The target is adenosine kinase from Schistosoma, possibly one domain of it: MRNLPEGYVFGMGNPLLDILVDADDYMYERYELQKDNAILAEEKHMEIYEEIQKRKDAKYVAGGATLNTVKMIQWILQKPFVCSYVGCIGSDLPGKYIKNDCRGLDVLTDFQITTKPLKTGKVAILISENLRSMVTYLGAACDLSLAHIEQPHVWSLVEKAQVYYIAVSLNCVI

The starting nanobody, numbered sequentially along its chain, is: EVQLVESGGGLVQAGGSLRLSCVASGIDISDDLLAWYRQPPGNERDWVATIFKTFRLYADSVKGRFTVSRDNAKNTLYLQMNSLEPEDTATYYCWDEDNNIWGQGTLVTVSS

All structures and binding outcomes here are computed rather than measured.

Problem: Binder F55, in CDR2, packs against target E6, F81, L108, L157 and K160. What does F55W do?

Solution: Predicted binding is far weaker, and the model cannot place the binder reliably. Tryptophan may be too bulky for this largely hydrophobic site.

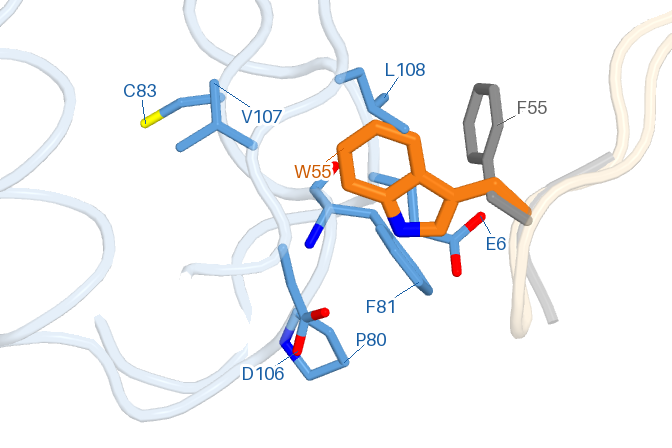
F55W overlaid on the starting pose, with the old side chain gray, the new one orange, and target residues including E6, F81 and L108 blue. The close-ups each come from a single predicted structure, whose polar contacts are dashed; the text follows the consensus of the predictions, so the two can differ.

Problem: Binder E97, in CDR3, forms a salt bridge with target R103 but lies near the acidic D110. How does E97K fare?

Solution: The calculation favors it, making it the working design. K97 forms a salt bridge with target D110 and hydrogen-bonds to the F111 backbone, while binder F52 gains target L108 and binder W95 gains target H153. Turning repulsion into attraction probably outweighs the lost bridge.

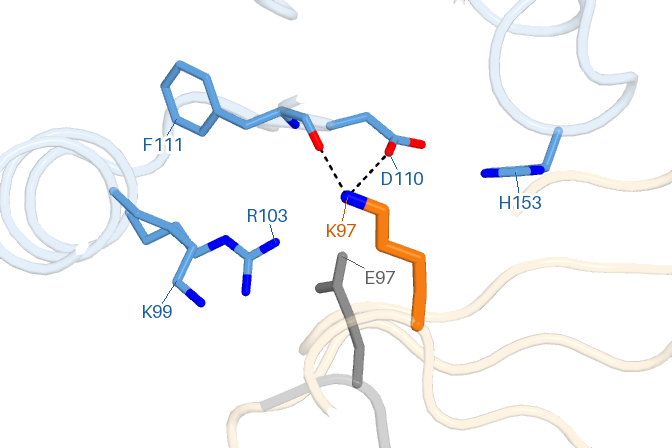
E97K with target R103, D110 and F111.

Problem: Binder D98 pairs with target R103. What follows from lengthening it with D98E?

Solution: Predicted binding is weaker. E98 pairs with target K99 instead, suggesting that the shorter acid is better placed for R103.

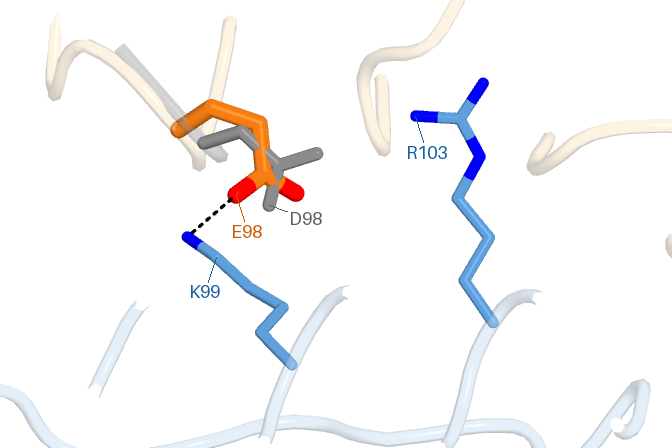
D98E with target K99 and R103.

Problem: Binder N100, in CDR3, has no lasting contact with the target. What is the effect of N100D?

Solution: Predicted binding is essentially unchanged, so N100 stays. The aspartate also finds no steady partner, which probably explains the indifference.

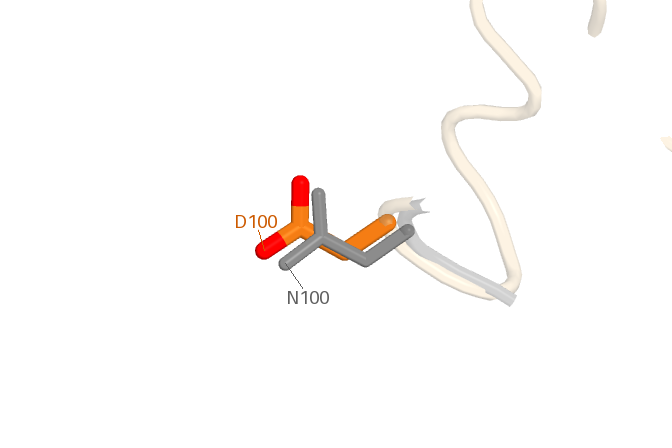
N100D, with no target residue near enough to draw.

Problem: Binder L33, in CDR1, grazes target R103 and L108 through D110, while binder W95 rests on target H153. What about L33S+W95Y?

Solution: The design is far less likely to bind, by the model, and has no dependable pose. Both substitutions remove nonpolar surface, and either could be responsible.

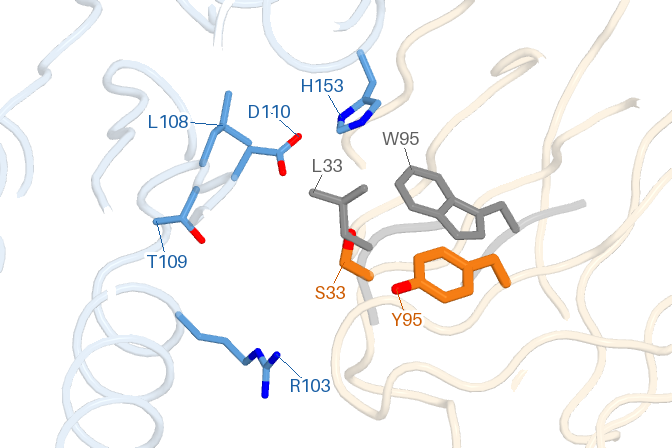
L33S+W95Y with target R103, L108, D110 and H153.

Problem: Binder F52 lies against target F81, R103 and L108, and binder F55 against target E6, F81, L108 and L157. How does F52Y+F55I compare?

Solution: The calculation strongly disfavors it and settles on no pose. The added hydroxyl or the exchange of a flat ring for a branched chain may spoil the packing.

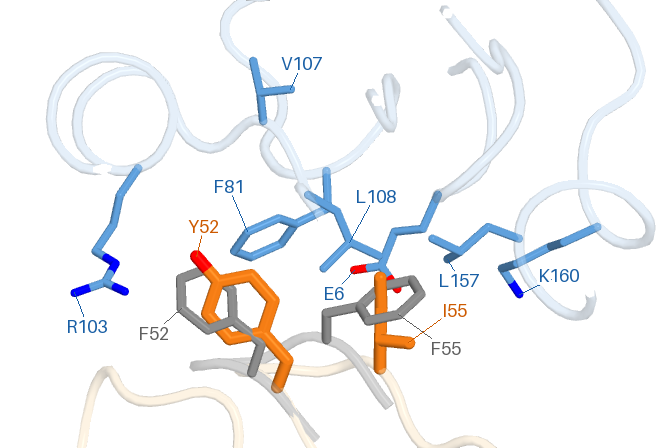
F52Y+F55I with target F81, R103, L108 and L157.

Problem: Binder F55 occupies the site around target F81, and binder K97 holds target D110 and F111. What does F55W+K97R do?

Solution: Predicted binding is much weaker, with no reliable placement. F55W did this alone, so arginine need not be at fault.

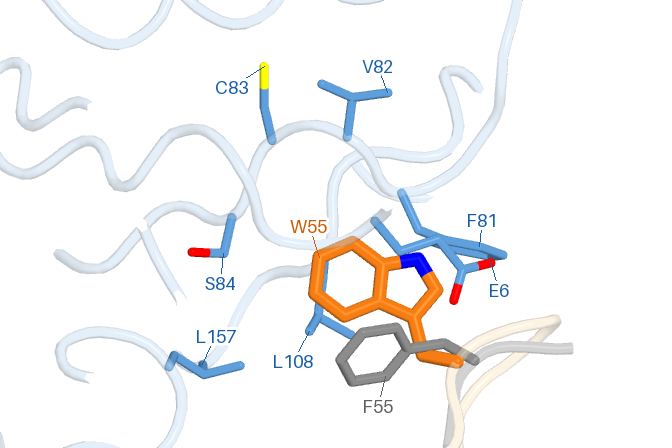
F55W overlaid on the working design's pose, with target F81, L108 and L157.

Problem: Binder D31, in CDR1, only brushes target R103, and binder K53, in CDR2, packs against target F81. How does D31N+K53R fare?

Solution: The pair is expected to help and joins the working design. The N31 backbone hydrogen-bonds to target R103. R53 keeps target F81, bridges to D106 and hydrogen-bonds to the R103 backbone, while binder D98 gains a bridge to target K99. Arginine's broad charged tip may suit these partners, though neither substitution is tested alone.

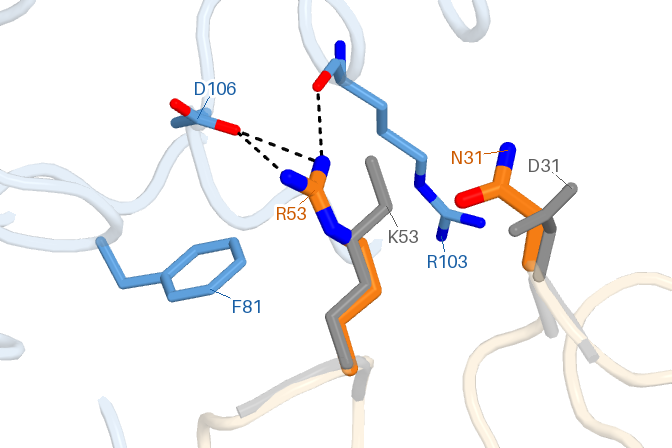
D31N+K53R with target F81, R103 and D106.

Problem: Binder R53 engages target F81, R103 and D106, while binder F55 sits among target F81, L108 and L157. What comes of R53K+F55I?

Solution: By the model, binding is much less likely and the pose is uncertain. Earlier working designs tolerated K53, so suspicion falls mainly on isoleucine.

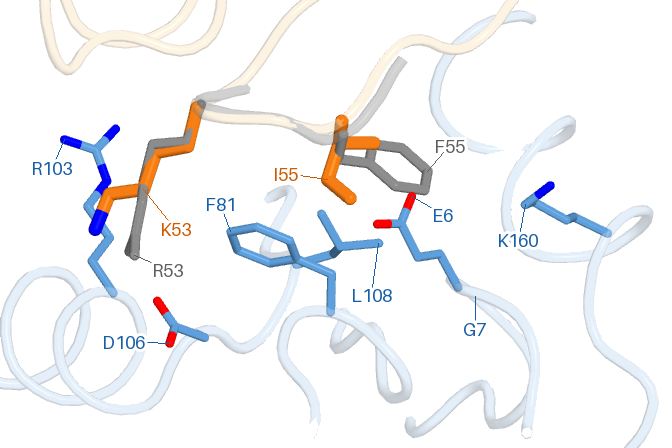
R53K+F55I with target F81, R103, D106 and L108.

Problem: Binder F55 touches target E6, F81, L108, L157 and K160. What happens with a different ring, in F55H?

Solution: It is expected to hurt greatly, and no trustworthy pose emerges. Histidine is smaller and more polar, so the site seems to need phenylalanine's size and hydrophobicity together.

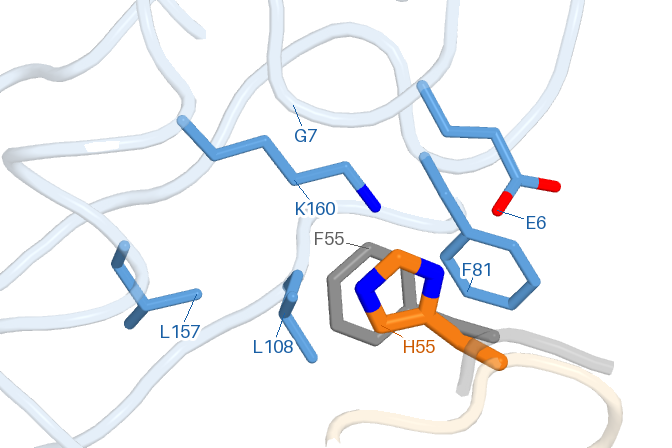
F55H with target E6, F81, L108, L157 and K160.

Problem: Binder F52 packs against target F81, R103 and L108, and binder K97 bonds to target D110 and F111. How does F52Q+K97R compare?

Solution: The calculation disfavors it. Q52 keeps target L108 and hydrogen-bonds to the T109 backbone but loses F81 and R103. Since R97 preserves lysine's contacts, the missing ring is the likelier cause.

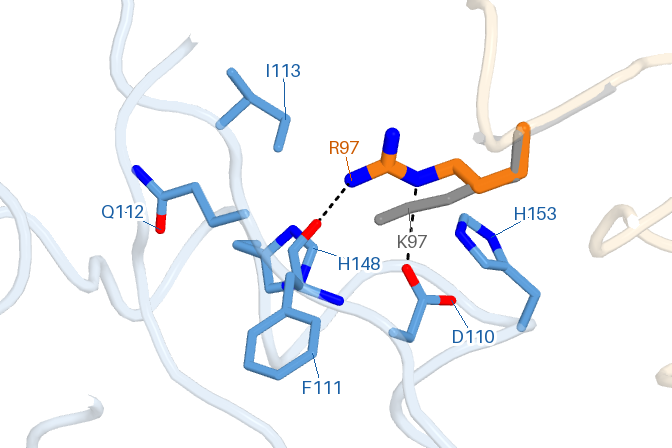
K97R with target D110, F111 and H153.

Problem: Binder F52 and R53 both touch target F81 and R103, with R53 also bridging to target D106. What does F52L+R53H do?

Solution: Predicted binding weakens. L52 keeps phenylalanine's partners, and binder N31 gains a hydrogen bond to target N100. H53 packs against target F81 and R103 but loses the salt bridge and backbone hydrogen bond, which may explain the decline.

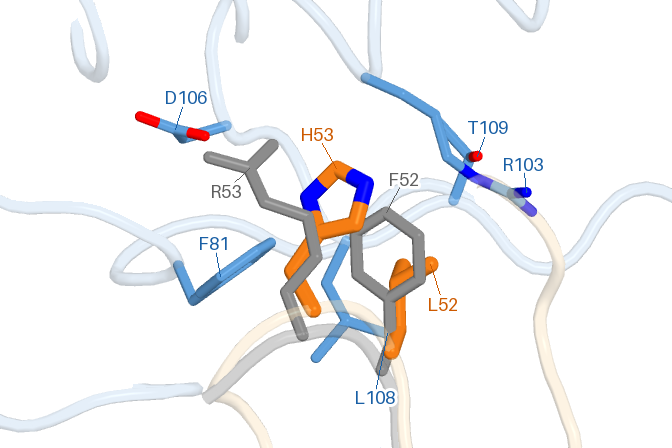
F52L+R53H with target F81, R103, D106 and L108.

Problem: Binder F55 packs around target F81 and L108, and binder K97 pairs with target D110. What follows from F55D+K97N?

Solution: The design is heavily disfavored by the calculation, which yields no credible pose. A charge in the hydrophobic site and the removal of D110's positive partner could both contribute.

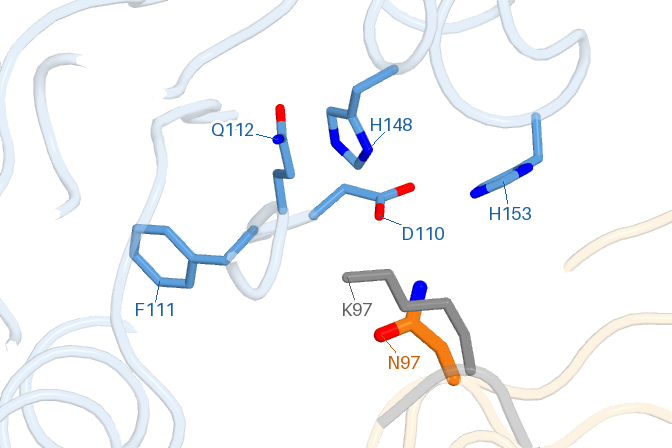
K97N overlaid on the working design's pose, with target D110 and F111.

Problem: Binder L33 now rests on target D110, and binder R53 contacts target F81, R103 and D106. How does L33G+R53E fare?

Solution: Predicted binding is far weaker, with the pose unresolved. Glutamate may repel target D106, while glycine removes packing and may loosen CDR1. Their effects cannot be separated.

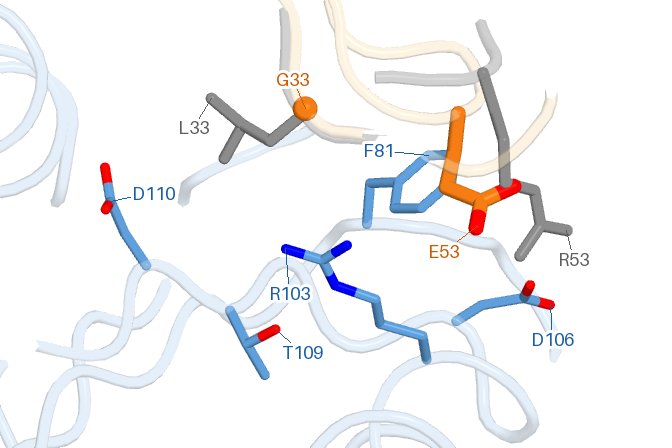
L33G+R53E overlaid on the working design's pose, with target F81, R103, D106 and D110.

Problem: Binder L57, in CDR2, lies against target S156 and K160, and binder K97 bonds to target D110 and F111. What about L57N+K97R?

Solution: The design is about as likely to bind, by the model, and is not carried forward. N57 hydrogen-bonds to the side chain and backbone of target S156, and R97 bridges to target D110 and bonds to the T109 backbone. These may offset the contacts that binder F52 and R53 lose with target R103, and binder D98 with target K99.

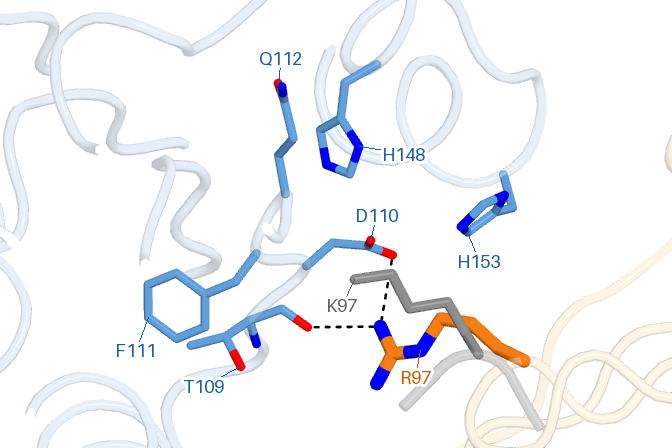
K97R with target T109, D110 and F111.

Problem: Binder F52 meets target F81, R103 and L108, and binder L57 meets target S156 and K160. What does F52E+L57Q do?

Solution: The pair is expected to hurt badly. Like Q52, E52 keeps target L108 and bonds to the T109 backbone but loses F81 and R103. Q57 hydrogen-bonds to target S156 much as N57 did, so the acid in a hydrophobic spot is the likelier culprit.

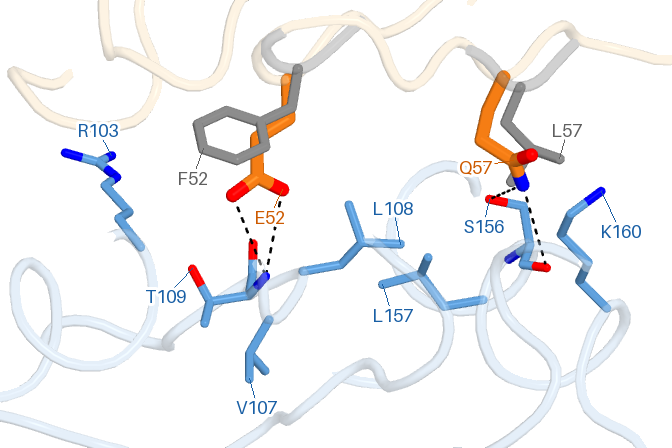
F52E+L57Q with target R103, L108, T109 and S156.

Problem: The backbone of binder N31 hydrogen-bonds to target R103, and binder L57 packs against target S156 and K160. How does N31D+L57H compare?

Solution: Predicted binding is stronger, and this becomes the working design. D31 only skims target R103, and binder D98 loses its bridge to target K99. H57 keeps leucine's packing partners and adds a hydrogen bond to the target S156 backbone. That combination may explain the gain, though histidine is not tested alone.

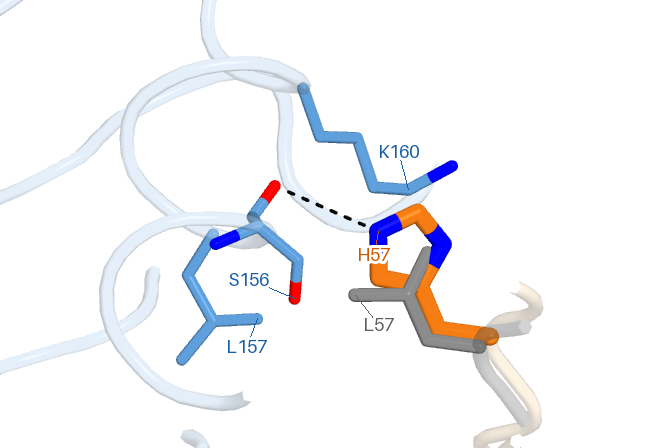
L57H with target S156, L157 and K160.

The best design overall carries K53R+L57H+E97K. The calculation favors it strongly over the start and models its interface with confidence: EVQLVESGGGLVQAGGSLRLSCVASGIDISDDLLAWYRQPPGNERDWVATIFRTFRHYADSVKGRFTVSRDNAKNTLYLQMNSLEPEDTATYYCWDKDNNIWGQGTLVTVSS

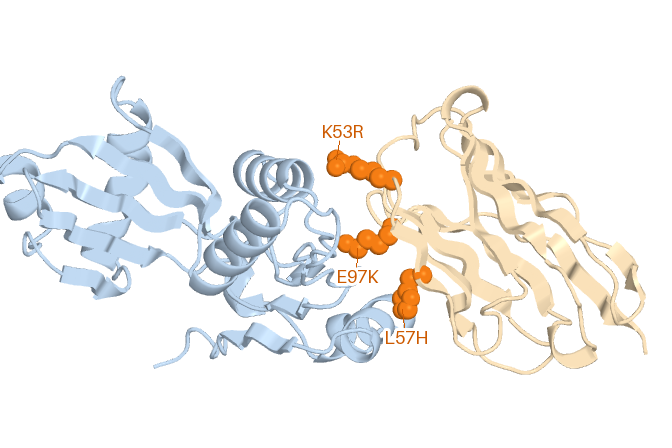
The final complex, with the target pale blue, the binder pale orange and side chains that differ from the start as orange spheres.

Against this target, the predictions favor phenylalanines at binder positions 52 and 55, covering the hydrophobic patch around target F81, L108 and L157. Position 55 appears the strictest, since every design that replaces it loses a reliable pose. Around that core they favor complementary charges: binder R53 for target D106, binder K97 for target D110, and the short binder D98 for target R103.

The best design also uses H57 to both pack against and hydrogen-bond to target S156. Its W47 covers target P152, H153 and S156, while its Y37 and W95 meet target H153, though none of these three is varied alone.

The predictions argue against acids facing target D110 or D106, polar replacements in the phenylalanine core, and a longer acid at binder position 98. Shrinking binder L33 also looks risky, though it is only tried alongside other substitutions.